# Shaping a nanobody against HypA

The target is HypA, a hydrogenase maturation factor from Coriobacteriia. The site combines a helical stretch near its N-terminus with a strand and acidic tail at its C-terminus.

Target sequence: MHEVGIVNGILDTVIRAARGAGASRAVLVTLRIGDMTEVVREALDFAWETFRDEDPFTRGCELAVEEVHPQSECLDCGEVFDHDRFHCRCPQCGGANVRLLHGRELDIASIEIETPDD

Starting nanobody: QVQLVETGGGLVQAGGSLRLSCAASGRSLSDFNIAWFRQAPGTEREFVALILDDGGTNYADSVKGRFVISRDNDKNMAYLQMNSLKSEDTAIYYCGALEALRGSGRDTIILPFYWGQGTQVTVSS

Modelled complex:
């Protein structure tokens, strides 16, 4: 399933990058997820809870999501505008020749970690 | 507070090579672990390679033996040498940075991930 692949990729990234940075465990991962990705939050949460406990580094780690709303640039007139998933026409000139600037993000914004303090 | 800019992408024939560069400004890369990620259209961003601040490296299984990550802290640069390229390597490649921790003693801290804007790599068959 799409969300299972996302979660496993994120967990692998967290383990490799944060453990390598000297963290003893991860406690919160914040993702940036754009509306154009069509990720279903409930499915993502279920996959996260299913797989996060497989490695002690991520056991019990919580997941937060920062939603990124779609934003595009009109290639005809240069207008930069916010929109929803279903409406991506330039509000200035009415054109459909647009480039998506934001809304397909699928990445880690931050990791809250514990460090060894013994 | 660190800005990352990727360069070196382009069109290449299968079996060919490219070298990607990640230029940092604002802070020294010596403070960071550096990773490369890639994203093909309609997919999630996928881990490619990691180089730690002490030089240790880690690779995704799909690129192991073909890609080499490196860093030059004096030039504030990181690199991804990509050899034996395949059509499935076609993606936008992103440089990412996560601060390296050394002997903190804190209970928890929040580490932002910094990302570049990406460079397109296209491998033709």
């Amino acid at each position: 399933m799409h969300e299972v692949g996302i979660v496993n990729g994120i967990l692998d990234t967290v383990i490799r990058a944060a453990r390598g940075a000297g963290a003893s465990r991860a406690v919160l991962v914040t993702l940036r997820i754009g509306d154009m990705t069509e990720v279903v939050r409930e499915a993502l949460d279920f996959a996260w809870e299913t797989f996060r406990d497989e490695d002690p580094f991520t056991r019990g780690c919580e997941l937060a999501v920062e939603e990124v709303h779609p934003q595009s640039e009109c290639l005809d007139c240069g207008e930069v505008f916010d929109h929803d998933r279903f409406h991506c026409r330039c509000p200035q000139c009415g054109g459909a020749n647009v480039r998506l600037l934001h809304g397909r993000e699928l990445d880690i914004a931050s990791i809250e970690i514990e460090t060894p303090d013994d | 507070q660190v800005q990352l800019v990727e360069t070196g992408g382009g069109l290449v024939q299968a079996g060919g090579s490219l070298r990607l560069s990640c230029a940092a400004s604002g802070r020294s890369l010596s403070d960071f672990n550096i990773a490369w990620f890639r994203q093909a259209p309609g997919t999630e961003r996928e881990f490619v390679a990691l180089i730690l601040d002490d030089g240790g490296t880690n690779y995704a299984d799909s690129v192991k033996g073909r890609f080499v990550i490196s860093r030059d802290n004096d030039k504030n640069m990181a690199y991804l040498q990509m050899n034996s390229l395949k059509s499935e390597d076609t993606a936008i490649y992103y440089c990412g940075a996560l601060e390296a921790l050394r002997g903190s003693g804190r209970d928890t801290i929040i580490l932002p991930f910094y990302w570049g804007q990406g460079t397109q790599v296209t491998v033709s068959s």

All structures and binding effects here come from computer models, not measurements. Each design mutates the template, the best nanobody so far. Numbering is sequential along each chain, and residues belong to the nanobody unless marked as the target's.

## Asn33Gly and Leu50Ser

What happens when Asn33, resting on target Ala21, becomes glycine and Leu50, grazing target Arg16 and Ala17, becomes serine?

Predicted affinity falls, and the template stays. The model finds no reliable placement, so contacts cannot explain the loss.

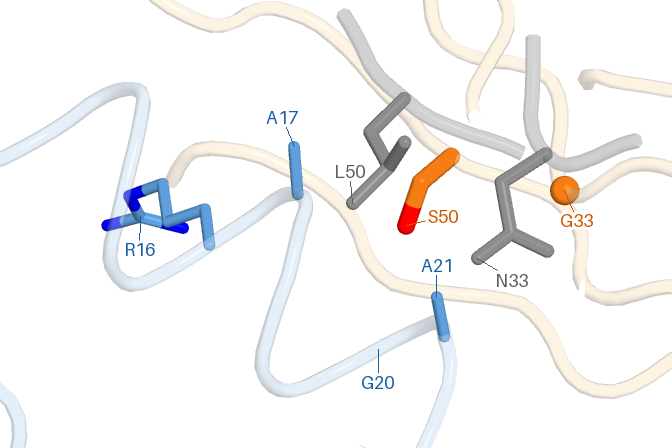
Asn33Gly and Leu50Ser near target Arg16, Ala17 and Ala21, with old side chains gray, new ones orange and target residues blue. These views use one predicted model apiece and draw its polar contacts as dashes; some don't hold up in repeat predictions, and the text doesn't count them.

## Ser104Asp

How does aspartate fare in place of CDR3's Ser104, which brushes target Thr115?

Predicted binding is about the same, so serine stays. Asp104 only skims the target's tail, and new contacts by its neighbors bring no evident benefit.

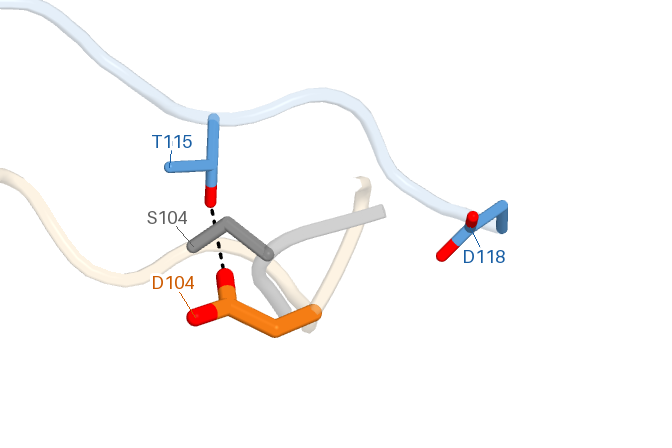
Ser104Asp beside target Thr115 and Asp118.

## Asn58Asp and Ile110Asp

CDR2's Asn58 hydrogen-bonds to target Arg16, and CDR3's Ile110 lies against target Glu112. What if both become aspartate?

The design is predicted to bind more tightly and becomes the template. Asp58 forms a salt bridge with target Arg16, while Asp110 hydrogen-bonds to target Ser110 but sits near the negative target Glu112. The bridge may outweigh that repulsion, though neither mutation is tested alone.

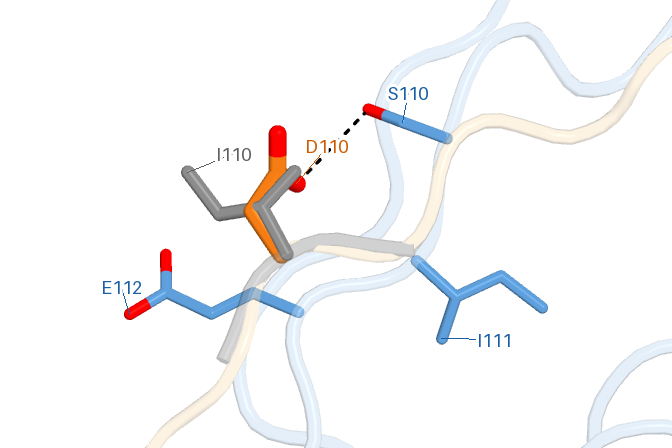
Ile110Asp beside target Ser110 and Glu112.

## Asp110Ile and Pro112Ile

What if Asp110, bonded to target Ser110, reverts to isoleucine while Pro112, grazing target Ala109 and Ser110, also becomes isoleucine?

Predicted affinity rises, and both mutations are kept. Ile110 rests on target Ser110, Ile112 still makes little contact, and Ser104 gains hydrogen bonds to target Glu112. Relief of charge repulsion may help, as may replacing proline with a residue suited to strands.

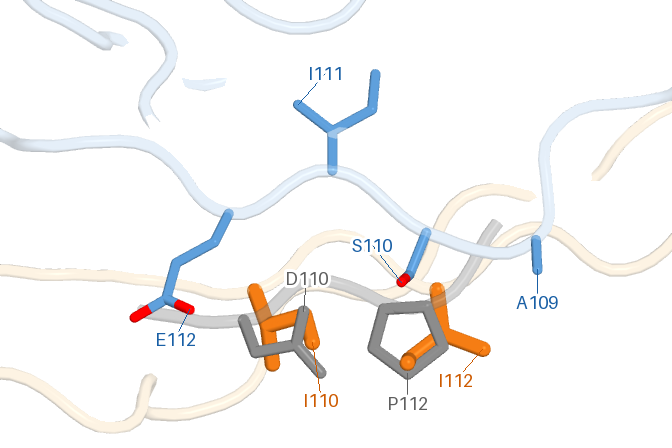
Asp110Ile and Pro112Ile along target Ala109 to Glu112.

## Leu111Gly and Phe113Asn

Leu111 touches target Ala21 and Ile113, Phe113 touches target Ile108, Ala109 and Ile111, and both pair with the target strand's backbone. How do glycine and asparagine, respectively, compare?

This is a far poorer predicted binder and is dropped. No dependable complex emerges, plausibly because two large hydrophobic side chains are gone.

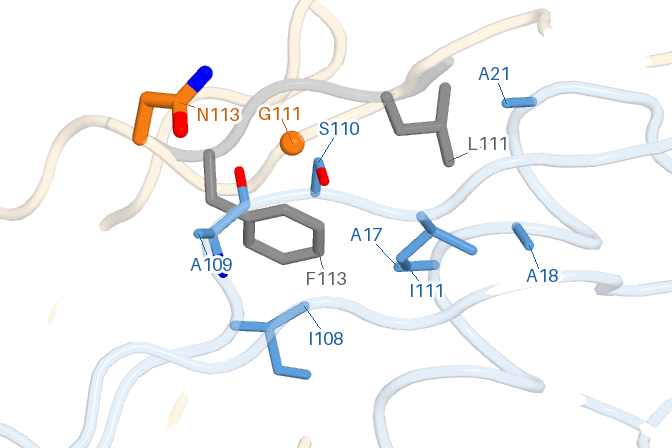
Leu111Gly and Phe113Asn near target Ala21, Ile108 and Ile111.

## Asp58Glu and Gly105Lys

What follows when Asp58, paired with target Arg16, lengthens to glutamate and Gly105, just reaching target Glu112, becomes lysine?

The design is predicted to bind more weakly and is set aside. The salt bridge survives and Lys105 hardly engages target Glu112, so the contacts leave the decline unexplained.

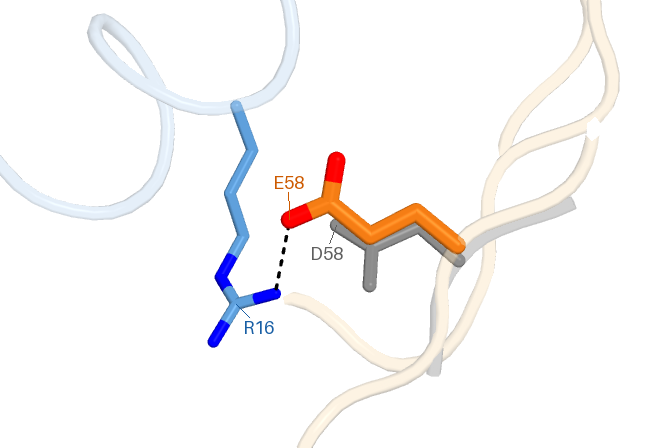
Asp58Glu beside target Arg16.

## Ser104Ala and Leu111Lys

Ser104 hydrogen-bonds to target Glu112, and Leu111 sits against target Ala21 and Ile113. What if they become alanine and lysine?

Predicted affinity falls sharply, and neither is kept. There is no trustworthy structure to inspect, but a charge in a nonpolar site is probably costly, and alanine also lacks serine's hydroxyl.

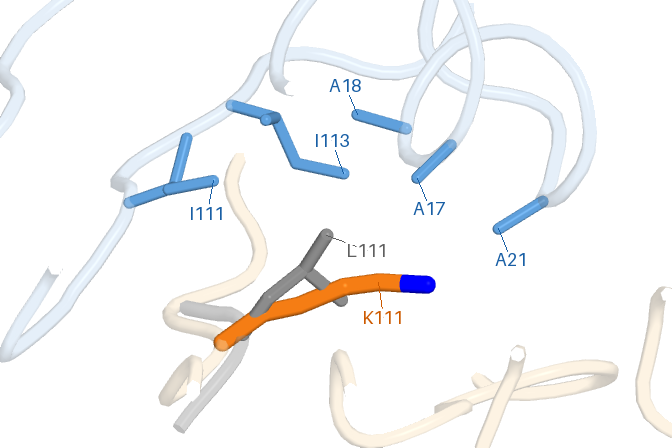
Leu111Lys among target Ala18, Ala21 and Ile113.

## Tyr59Phe and Phe113Asp

What if Tyr59, lightly touching target Arg16, becomes phenylalanine while Phe113, against target Ile108, Ala109 and Ile111, becomes aspartate?

The design is predicted to bind far more weakly, and the template stands. The model cannot place it with confidence. Putting a carboxylate against hydrophobic residues seems the likelier cause, though the mutations are not separated.

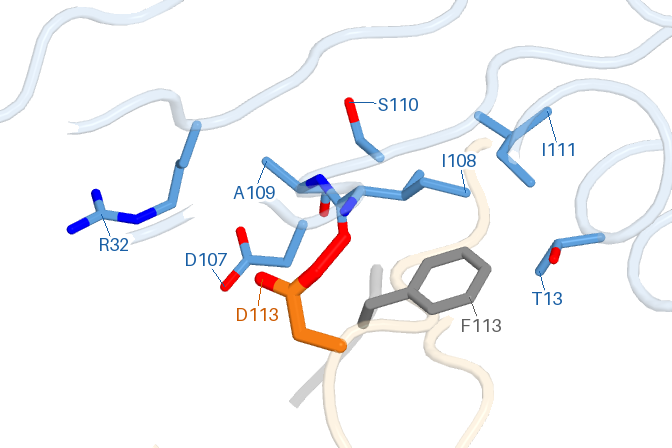
Phe113Asp near target Ile108, Ala109 and Ile111.

## Leu98Ile and Asp107Asn

In CDR3, Leu98 rests on target Ala17, while Asp107 bonds through its backbone to target Thr115 and lies near target Asp117. What do isoleucine and asparagine do in their places?

They give a better predicted binder, the new template. Asn107 keeps the backbone bonds and adds a hydrogen bond to target Asp117, while Ile98 only grazes target Ala17. Turning a repulsion into a hydrogen bond may contribute, as may Leu111's added packing on target Ala17 and Ile111.

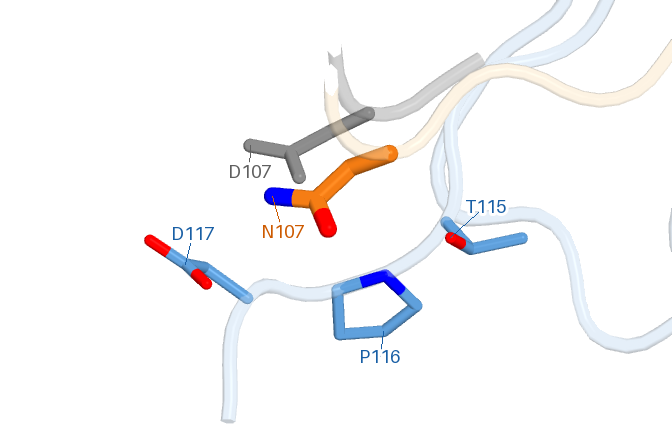
Asp107Asn beside target Thr115, Pro116 and Asp117.

## Arg106Pro and Ile112Thr

What happens when Arg106, with no lasting target contact, becomes proline and Ile112, skimming target Ala109 and Ser110, becomes threonine?

Predicted affinity holds roughly level, and the template stays. Neither position gains contacts. Threonine branches at its beta carbon like isoleucine, so it may support the strand equally well.

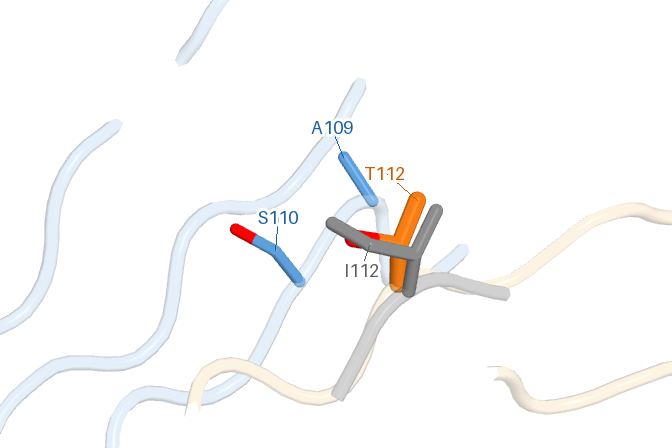
Ile112Thr beside target Ala109 and Ser110.

## Asn33Ser and Ile109Val

Asn33 now brushes target Gly20, and Ile109 lies on target Ile113 and Thr115. How do serine and valine compare?

Predicted binding hardly changes, and neither is adopted. Ser33 has no persistent partner. Val109 loses the packing on target Thr115 but retains packing and a backbone bond with target Ile113, which may suffice.

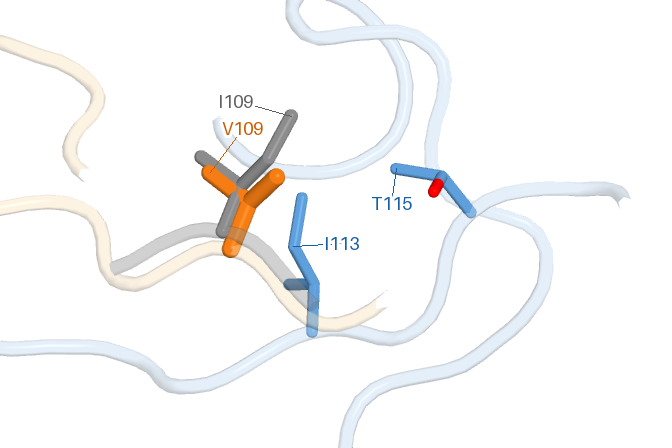
Ile109Val beside target Ile113 and Thr115.

## Ile110Val and Ile112Gly

What if Ile110, against target Glu112, becomes valine and Ile112, in light contact with target Ala109 and Ser110, becomes glycine?

Predicted affinity falls steeply, so both are discarded. Val110 keeps its contact, but Leu111 loses packing on target Ala17 and Ile111. Glycine's flexibility may loosen the strand that positions Leu111 and Phe113.

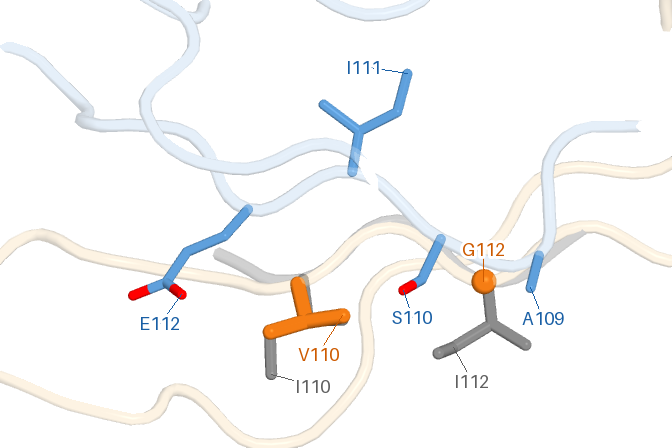
Ile110Val and Ile112Gly along target Ala109 to Glu112.

## Leu52Ile and Tyr59Leu

In CDR2, Leu52 covers target Gly20 and Tyr59 has a backbone hydrogen bond to target Arg16. What if they become isoleucine and leucine?

The design is a comparable predicted binder, and the template stays. Ile52 still covers target Gly20, while Leu59 loses the hydrogen bond, suggesting that bond matters little.

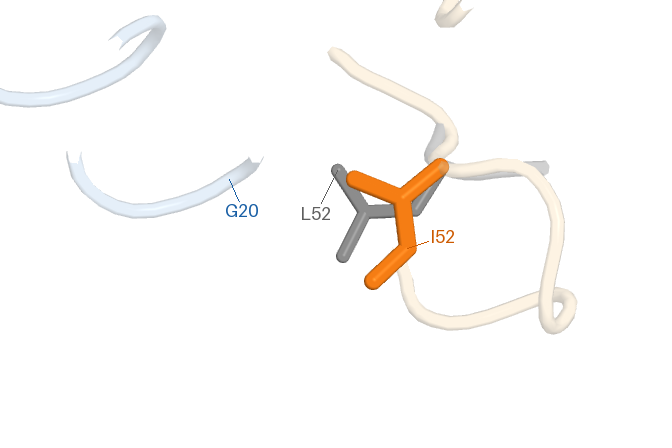
Leu52Ile beside target Gly20.

## Leu52Tyr and Ile110Phe

How do tyrosine for Leu52, on target Gly20, and phenylalanine for Ile110, on target Glu112, fare?

Predicted affinity is about level, and neither is carried forward. Both contacts persist, and Tyr52 bonds to the backbone of target Arg16 as Tyr59 loses its bond to that residue. Both positions appear to have room for a ring.

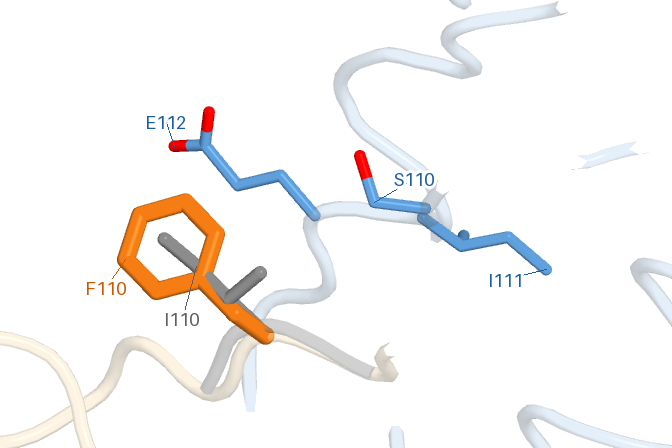
Ile110Phe beside target Ser110 and Glu112.

## Ile109Arg

What does arginine do in place of Ile109, which touches target Ile113 and Thr115?

The design is predicted to bind more tightly and becomes the template. Arg109 preserves both contacts and the backbone bond, while Phe113 takes over target Ala17 from Leu111. No new salt bridge appears, but the positive charge may suit the target's acidic tail from a distance.

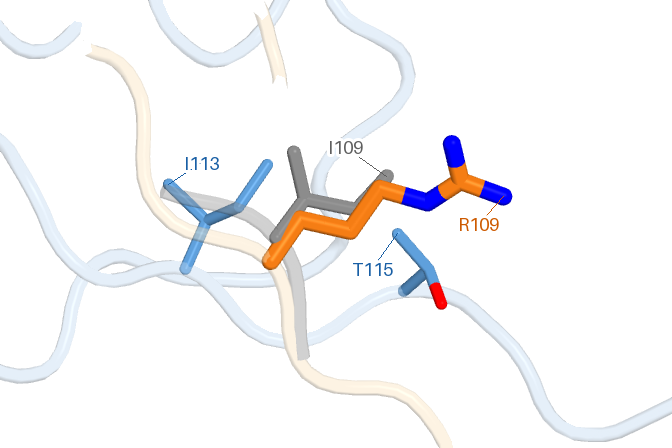
Ile109Arg beside target Ile113 and Thr115.

## Arg109Phe and Leu111Tyr

Arg109 lies along target Ile113 and Thr115, and Leu111 sits among target Ala18, Ala21, Ile111 and Ile113. What if they become phenylalanine and tyrosine?

The result is a much poorer predicted binder and is dropped. Phe109 keeps arginine's contacts, but Tyr111 loses packing on target Ile111, and CDR2 loses contacts with the target helix. Tyrosine may be too bulky here, and the missing charge may add to the cost.

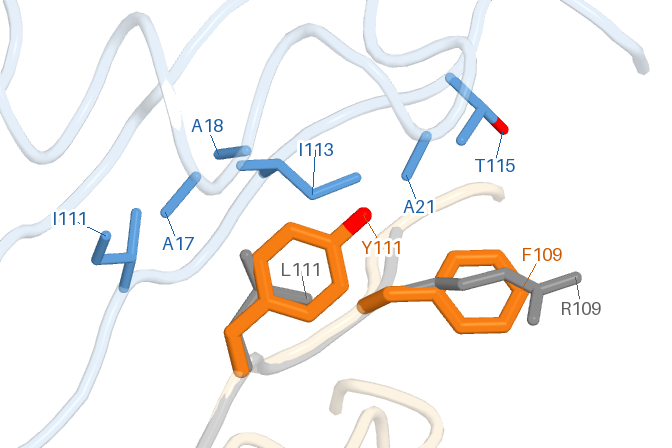
Arg109Phe and Leu111Tyr near target Ala21, Ile111, Ile113 and Thr115.

## Thr108Ser and Phe113Tyr

What if Thr108, skimming target Glu112 to Thr115, becomes serine and Phe113, against target Ala17, Ile108, Ala109 and Ile111, becomes tyrosine?

Predicted affinity falls, and the template stands. Ser108 gains a hydrogen bond to target Glu112, but Tyr113 loses contact with target Ala17. Its hydroxyl may fit poorly in these nonpolar surroundings.

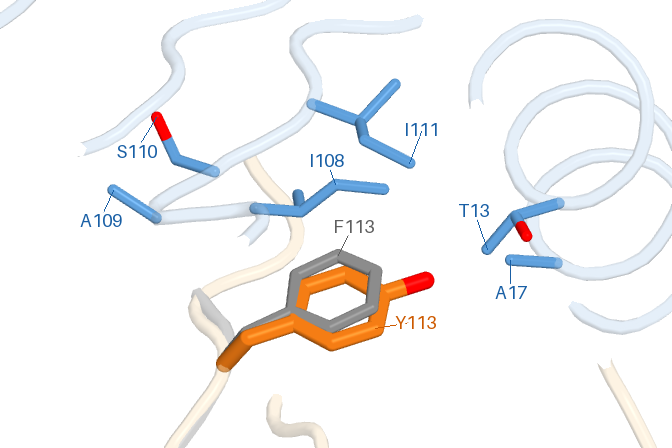
Phe113Tyr near target Ala17, Ile108 and Ile111.

## Asn58Asp, Leu98Ile, Asp107Asn, Ile109Arg and Pro112Ile together

The best design carries these five mutations. It has a confidently modelled interface and is predicted to bind far more tightly than the starting nanobody.

Final sequence: QVQLVETGGGLVQAGGSLRLSCAASGRSLSDFNIAWFRQAPGTEREFVALILDDGGTDYADSVKGRFVISRDNDKNMAYLQMNSLKSEDTAIYYCGAIEALRGSGRNTRILIFYWGQGTQVTVSS

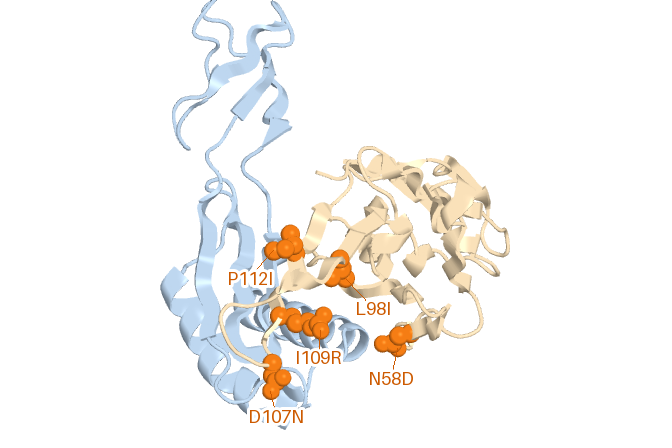
The final complex, with the target pale blue, the nanobody pale orange and mutated side chains as orange spheres.

What does HypA want from a binder?

The predictions favor a CDR3 that runs alongside the target strand, with positions 107, 109, 111 and 113 bonding backbone to backbone with target Thr115, Ile113, Ile111 and Ala109. Leucine at 111 and phenylalanine at 113 suit the nonpolar surface between helix and strand, with a beta-branched residue at 112 between them. Framework residues Phe37, Glu44, Phe47 and Trp115 add contacts but are never varied.

Around this core, the favored designs complement the target's charges: aspartate at 58 faces target Arg16, neutral asparagine at 107 faces target Asp117, and arginine at 109 lies near the acidic tail. Positions 52 and 110 appear to tolerate aliphatic or aromatic side chains. Judging from paired mutations, the things to avoid are glycine at 111 or 112, and charged, polar or bulkier side chains at 111 and 113.